Q: What chemical problem does a nanobody face in binding this MoaD family protein from Methanosarcinales?

Target sequence: MVIVKFFSTLRNITEVREAIIEQEGSVYDILNALLSNYGDLKEAIFDEKGDIYINILLNGRNIEYLNGPATMVSQHDTLYLFPPIAGG

Starting nanobody: QVKLEESGGGLVQAGGSLRLSCAASGRTDRIYFVGWFRQTPGKERELVAAIDWVIREDHYADSVKGRFTISRDNAKSTVYLQMNSLKPEDTAVYYCAAAVRGEGRFYWGPGTQVTVSS

The predicted pose of the binder on its target:
Amino acid sequence: MVIVKFFSTLRNITEVREAIIEQEGSVYDILNALLSNYGDLKEAIFDEKGDIYINILLNGRNIEYLNGPATMVSQHDTLYLFPPIAGG
Amino acid sequence: QVKLEESGGGLVQAGGSLRLSCAASGRTDRIYFVGWFRQTPGKERELVAAIDWVIREDHYADSVKGRFTISRDNAKSTVYLQMNSLKPEDTAVYYCAAAVRGEGRFYWGPGTQVTVSS
């Protein structure tokens, strides 16, 4: 299982501290699986093209220093999700 | 830009206490989250404690609840981690990290070593 932790404004949307995703795959795959139970996250995580625009740590490492959205996530991994909180 | 610097690490006997400090400088008025992560050699970093300004909430890992307390001094732009009842398992490099409004990356300090002897 993959643990997904929600921070800042994402916590206001989900109203839970974390969710469990019972699959492996890319970061992109895990985030799409979240939408099954947390559909309101869609516009908070994905832009109109379907690209991810939030800050994501995989086990405490920023995914942009790994393979970005294509970074593979395994059982027992933890994703930490942070909104970009744009200045507009 | 934000710059973070940890201090307060060191060697302590099991059962002892340490207080870590994370001093922030630069454009600190836009920080919305500060967390303490720790890492032992060969393992991933794990979140230990955090302050979330947006939801006005402190977070603690289960392994440290009741023993560690996170706090802040806004006048000094400093976040503290009070670590009590330390165990050898708490031995790690402790990193301060911050998230800033309008920026797409985390800022990290260089880390401070905490060593708990049995």

A: The site mixes a hydrophobic strand face, including the target's Phe7, Leu57 and Phe82, with polar Ser8, positively charged Arg11 and Arg17, and a tail bearing Ile85. A binder must cover the oily parts without leaving buried polar groups unpaired. None of these binders has been made or tested, and all structures and outcomes are predictions. Numbering is sequential along each chain, with no antibody scheme.

Q: Call the best design so far the template, beginning with the starting nanobody. How would you categorise replacing its phenylalanine 33 with proline?

A: Strongly affinity-reducing, by prediction. Phe33, in CDR1, rests against the target's Phe7 and Phe82, whereas the proline design has no reliable pose. Proline probably cannot fill that aromatic patch, and it may also strain the backbone.

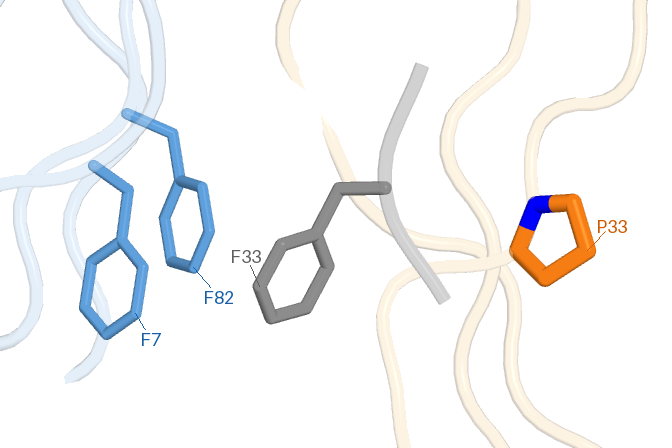
Phenylalanine 33 to proline, overlaid on the template's pose near target Phe7 and Phe82, with the old side chain gray, the new orange and target residues blue. Throughout, dashed lines are the polar contacts of just the one model drawn; a bond that most other predictions lack is treated as absent in the text.

Q: Is aspartate 58 to glycine with phenylalanine 106 to leucine a gain or a loss?

A: A large predicted loss, with no dependable placement on the target. Asp58 in CDR2 has no lasting contact, while Phe106 in CDR3 covers the target's Leu57 and Phe82. Losing that ring is a plausible cause, though glycine could also loosen CDR2.

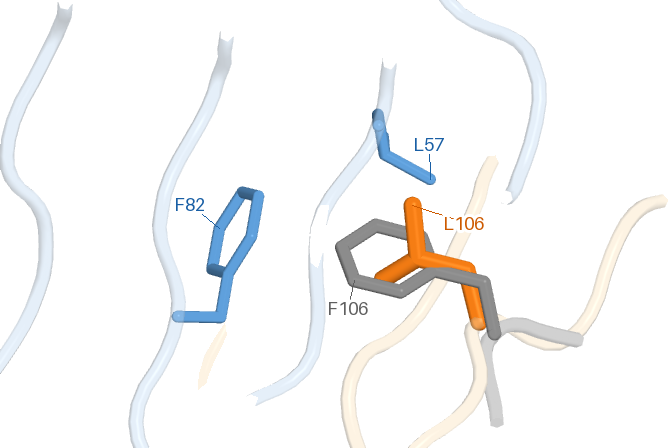
Phenylalanine 106 to leucine, overlaid on the template's pose near target Leu57 and Phe82.

Q: Does isoleucine 55 to glycine with arginine 101 to alanine leave binding better or worse?

A: Worse, as modelled, and the pose becomes uncertain. Ile55 in CDR2 lies against the target's Ser8 and Arg11, and Arg101 in CDR3 against its Ile85. Both replacements strip away contact surface, so either could be responsible.

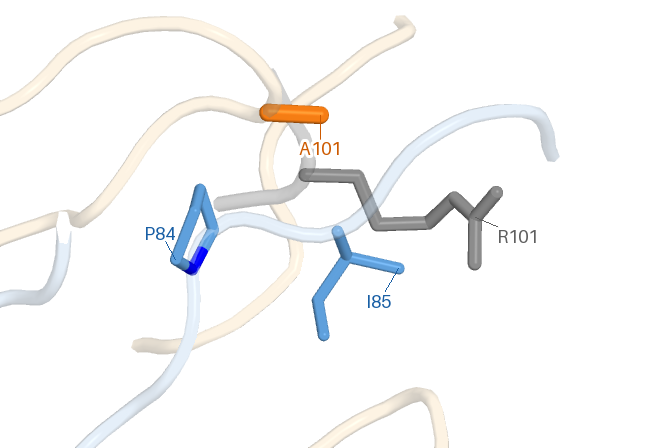
Arginine 101 to alanine, near target Pro84 and Ile85.

Q: Glutamate 57 to aspartate: keep or toss?

A: Either, since predicted binding is about the same. Both acids at this CDR2 position form salt bridges with the target's Arg11 and Arg17, whose long, flexible side chains can presumably accommodate the shorter partner. The template keeps glutamate.

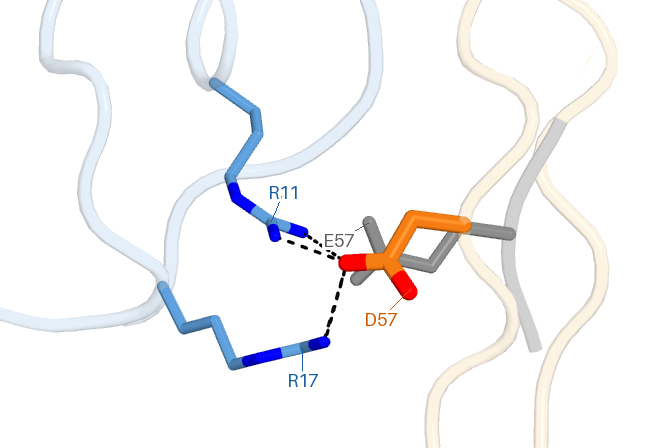
Glutamate 57 to aspartate, near target Arg11 and Arg17.

Q: Does tyrosine 32 to leucine with isoleucine 55 to glutamate give better affinity than the template?

A: No, far poorer predicted affinity, and no trustworthy pose. Tyr32 in CDR1 touches the target's Ser8 and Ile85 and hydrogen-bonds to its Pro83 backbone, a bond leucine's side chain cannot make. Glutamate might seem suited to the target's Arg11, but it also replaces a hydrophobic contact with a charge. Their effects cannot be separated.

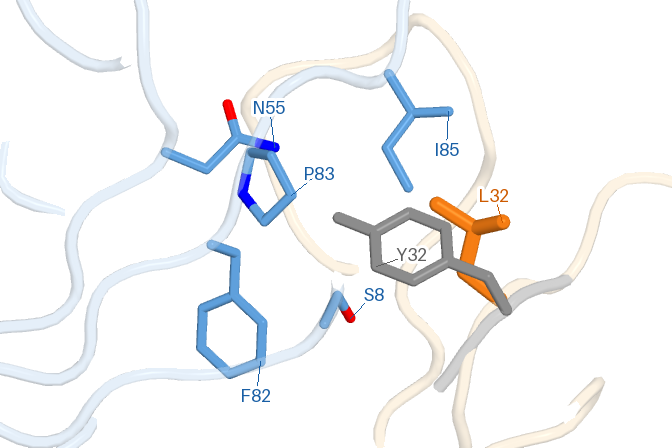
Tyrosine 32 to leucine, overlaid on the template's pose near target Ser8, Pro83 and Ile85.

Q: What about aspartate 52 to tyrosine with arginine 105 to lysine? Worth it?

A: Probably not; binding is predicted to fall sharply, leaving no clear pose. Asp52 in CDR2 hydrogen-bonds to both the side chain and backbone of the target's Ser8, an arrangement a bulky ring is unlikely to reproduce. Arg105 in CDR3 only grazes the target's Asn55, Asn62 and Glu64, and lysine keeps its charge, so tyrosine is the likelier cause.

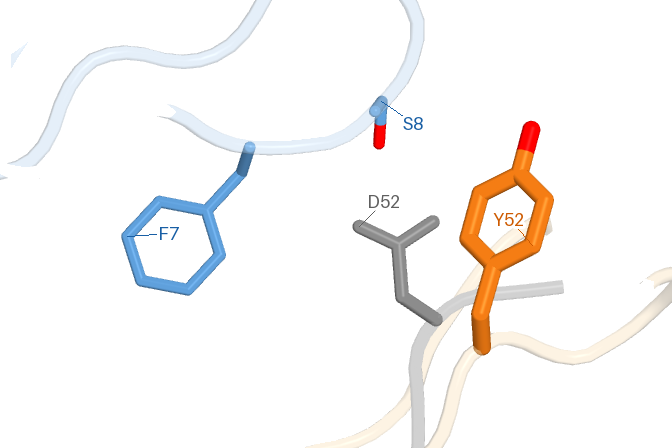
Aspartate 52 to tyrosine, overlaid on the template's pose near target Phe7 and Ser8.

Q: How would you categorise aspartate 52 to proline with phenylalanine 106 to methionine?

A: Strongly affinity-reducing in the prediction, which settles on no pose. Proline has no carboxylate for the target's Ser8, and flexible methionine offers no flat ring to its Leu57 and Phe82. Either loss might suffice.

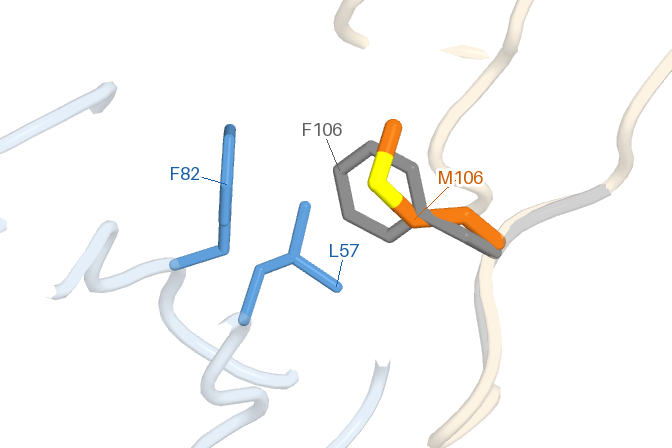
Phenylalanine 106 to methionine, overlaid on the template's pose near target Leu57 and Phe82.

Q: Gain or loss for tyrosine 32 to arginine, glycine 104 to aspartate and phenylalanine 106 to histidine?

A: A large predicted loss, again without a credible pose. Arginine and histidine bring more polar groups to where the aromatic rings meet the target's Ile85, Leu57 and Phe82. Gly104 in CDR3 only brushes the target's Asn55, Asn62 and Glu64, and aspartate could repel that glutamate. No single replacement can be blamed.

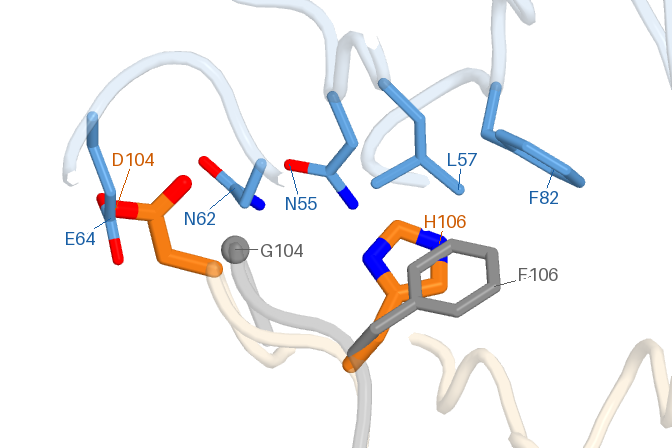
Phenylalanine 106 to histidine and glycine 104 to aspartate, overlaid on the template's pose near target Asn55, Leu57, Glu64 and Phe82.

Q: Better or worse with phenylalanine 33 to tryptophan, valine 34 to isoleucine and tryptophan 53 to tyrosine?

A: Better, by prediction, and this design becomes the template. Trp33 meets the target's Phe7 and Phe82 just as phenylalanine does, and its broader ring may cover them more fully. Binder positions 34 and 53 have no steady contact before or after, but they could shape the loops, so the credit belongs to the set.

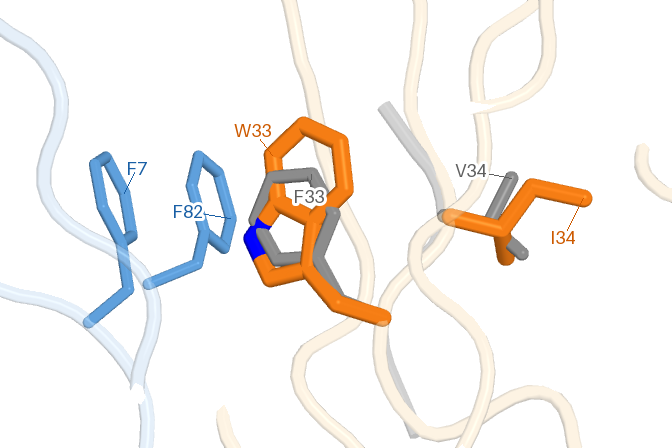
Phenylalanine 33 to tryptophan and valine 34 to isoleucine, near target Phe7 and Phe82.

Q: Aspartate 52 to tryptophan, isoleucine 55 to lysine and glutamate 57 to aspartate: keep or toss?

A: Toss; modelled binding worsens greatly and the pose is unresolved. Aspartate alone at position 57 makes little difference on the earlier template, which points to the other replacements. Tryptophan removes the carboxylate that holds the target's Ser8, and lysine puts a positive charge beside its Arg11.

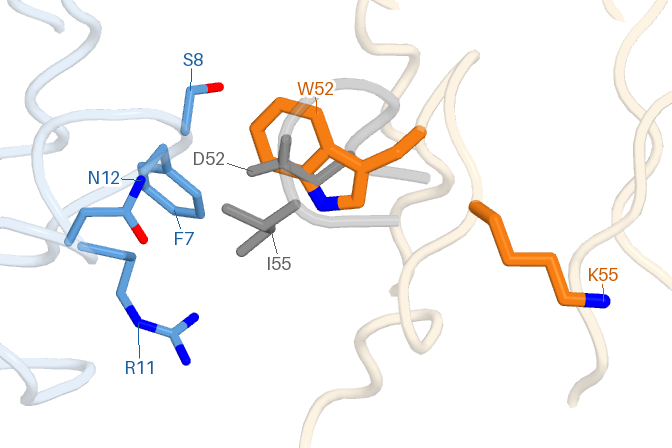
Aspartate 52 to tryptophan and isoleucine 55 to lysine, overlaid on the template's pose near target Ser8 and Arg11.

Q: Does isoleucine 55 to leucine improve affinity?

A: No, predicted affinity is about equal. Leucine keeps the contacts with the target's Ser8 and Arg11, and the binder's Trp108 now reaches target Leu57 without evident benefit. A similar hydrophobic side chain seems to serve whichever way it branches. The template retains isoleucine.

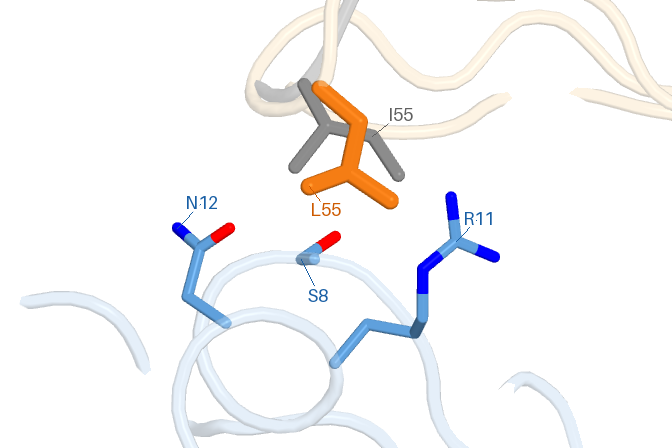
Isoleucine 55 to leucine, near target Ser8, Arg11 and Asn12.

Q: Is aspartate 52 to glutamate worth it?

A: Probably not; binding is expected to fall. Glutamate keeps the hydrogen bond to the target's Ser8 backbone and touches its Phe7, but gives up the bond and close fit to the serine side chain. The binder's Val54 also loses touch with Ser8. With the charge unchanged, the extra carbon apparently spoils the geometry.

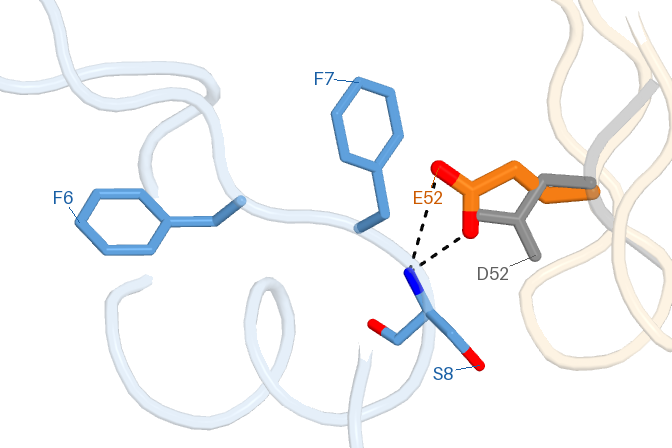
Aspartate 52 to glutamate, near target Phe6, Phe7 and Ser8.

Q: How would you categorise glycine 104 to leucine?

A: Affinity-enhancing, as computed, making this the new template. Where glycine merely skims the target's Asn55 and Glu64, leucine settles against its Ile54. The backbones of binder Leu104 and Arg105 also gain hydrogen bonds to target Asn55. The added side chain seems to claim unused hydrophobic surface and help seat CDR3.

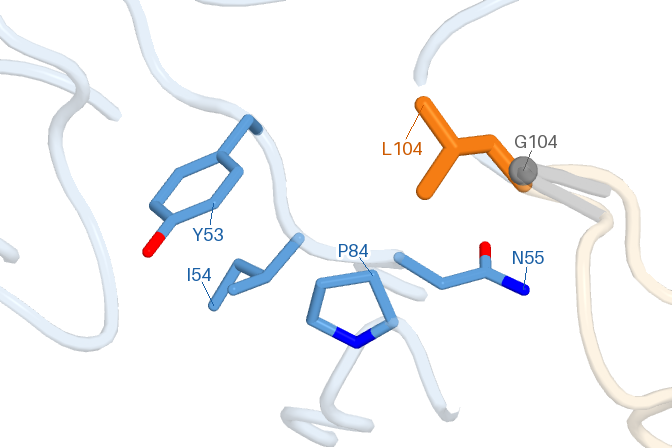
Glycine 104 to leucine, near target Tyr53, Ile54, Asn55 and Pro84.

Q: Gain or loss for valine 54 to arginine, leucine 104 to methionine and phenylalanine 106 to leucine?

A: A large predicted loss, with no convincing pose. Arginine may crowd the place where compact Val54, in CDR2, meets the target's Ser8. Methionine alters the contact with target Ile54, and leucine again removes the ring from target Leu57 and Phe82. Their individual shares are unknown.

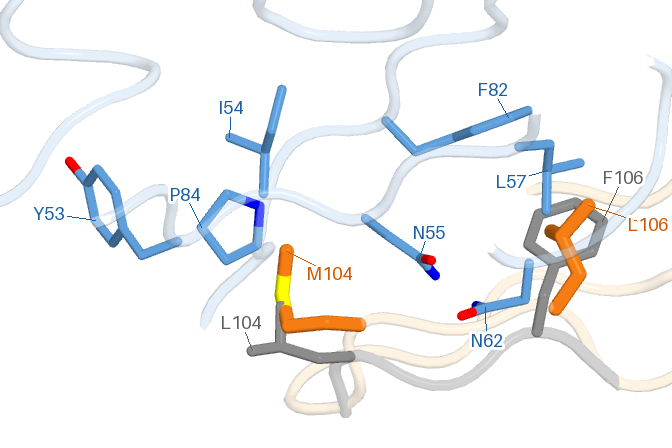
Leucine 104 to methionine and phenylalanine 106 to leucine, overlaid on the template's pose near target Ile54, Leu57 and Phe82.

Q: Better or worse with arginine 30 to serine and glutamate 57 to methionine?

A: Better in the prediction, so both enter the template. Yet Ser30 in CDR1 gives up arginine's hydrogen bond to the target's Gly87 backbone, and Met57 only grazes target Arg11, abandoning the salt bridges to it and Arg17. Binder Tyr32 also leaves target Ser8.

Other binder residues step in: His59 touches target Phe7 and hydrogen-bonds to Arg11, while Asp62 forms a salt bridge with Arg17. That rearrangement may outweigh the losses, though neither replacement can be credited alone.

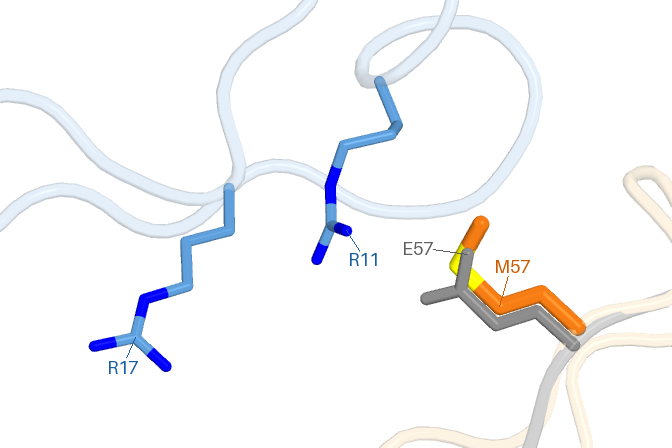
Glutamate 57 to methionine, near target Arg11 and Arg17.

Q: Isoleucine 55 to leucine with leucine 104 to lysine: keep or toss?

A: Toss; predicted binding worsens. Leu55 keeps the same contacts and is neutral on an earlier template, so suspicion falls on lysine. Leu104 lies against the target's Ile54 and Pro84. Lysine loses Pro84 but keeps Ile54, touches target Tyr53, hydrogen-bonds to its Ile52 backbone and forms a salt bridge with its Glu64. Elsewhere, binder Tyr32 regains target Ser8 and Val54 loses target Ile85. The new polar contacts may not repay the cost of taking a charged group out of water.

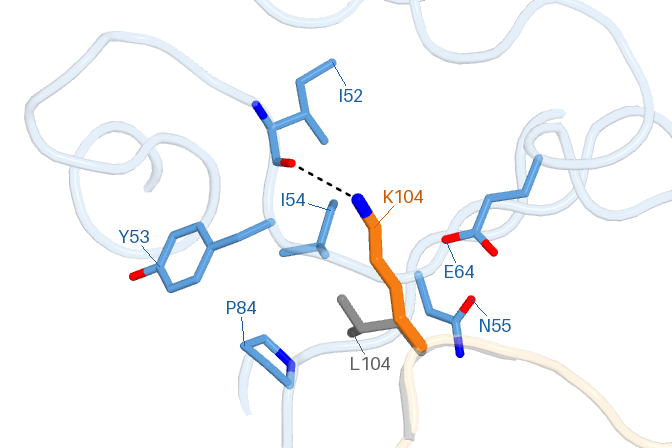
Leucine 104 to lysine, near target Ile52, Tyr53, Ile54, Glu64 and Pro84.

Q: Does phenylalanine 106 to proline give better affinity?

A: No, far poorer predicted affinity. Phenylalanine spans the target's Asn55, Leu57 and Phe82, whereas proline reaches only Leu57. Binder Val54 loses target Ile85, and the contacts gained, Tyr32 with target Ser8 and Leu104's backbone with target Asn55, do not compensate. This lone replacement suggests that the ring's reach matters, although proline also constrains the backbone.

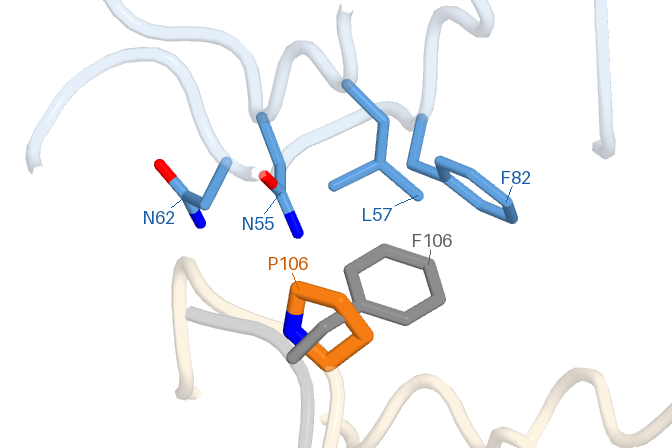
Phenylalanine 106 to proline, near target Asn55, Leu57 and Phe82.

Q: Are tyrosine 32 to glycine, aspartate 52 to tyrosine and glycine 102 to arginine worth it?

A: Probably not; predicted binding drops steeply and no pose is well supported. The design removes the side chains that hydrogen-bond to the target's Pro83 and Ser8. Gly102 in CDR3 bonds backbone to backbone with target Ile85, a close approach that arginine might obstruct. Any of these could contribute.

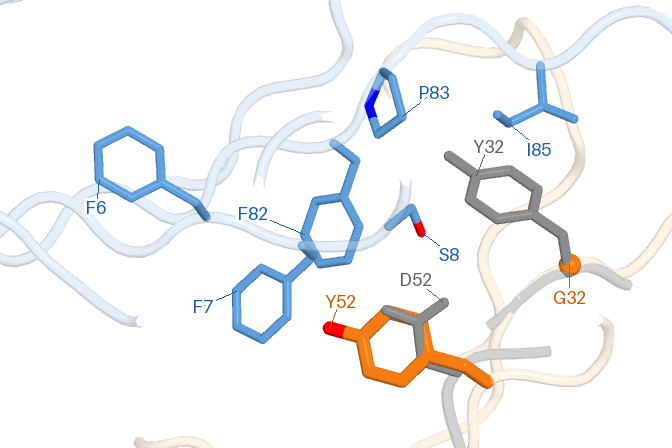
Aspartate 52 to tyrosine and tyrosine 32 to glycine, overlaid on the template's pose near target Ser8, Pro83 and Ile85.

Q: Which design is best overall?

A: The template carrying Ser30, Trp33, Ile34, Tyr53, Met57 and Leu104. It is predicted to bind far better than the starting nanobody, with moderate confidence in its interface.

Final sequence: QVKLEESGGGLVQAGGSLRLSCAASGRTDSIYWIGWFRQTPGKERELVAAIDYVIRMDHYADSVKGRFTISRDNAKSTVYLQMNSLKPEDTAVYYCAAAVRGELRFYWGPGTQVTVSS

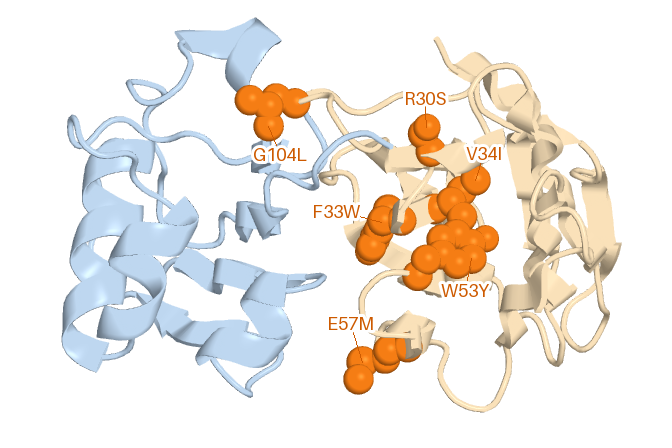
The whole final complex, with the target pale blue, the binder pale orange and side chains that differ from the start as orange spheres.

Q: What does this target want from a binder?

A: The predictions favor aromatic cover for its strand face: tryptophan or phenylalanine at binder position 33 against target Phe7 and Phe82, and Phe106 against Leu57 and Phe82. Framework Phe37 and Leu47 extend that cover, though no design varies them. Leucine at position 104 suits target Ile54 and Pro84.

Around the target's Ser8, they favor the short carboxylate of Asp52, with isoleucine or leucine at position 55. The target's tail is held by Tyr32, Arg101 and Gly102, which are only replaced in combinations, all predicted to bind worse. An acid at position 57 appears dispensable when His59 and Asp62 partner the target's arginines.

They disfavor proline in place of the aromatic rings, a longer acid at position 52 and, less certainly, bulky rings there or charges at positions 55 and 104. Here, close fit seems a better guide to predicted binding than the presence of a salt bridge.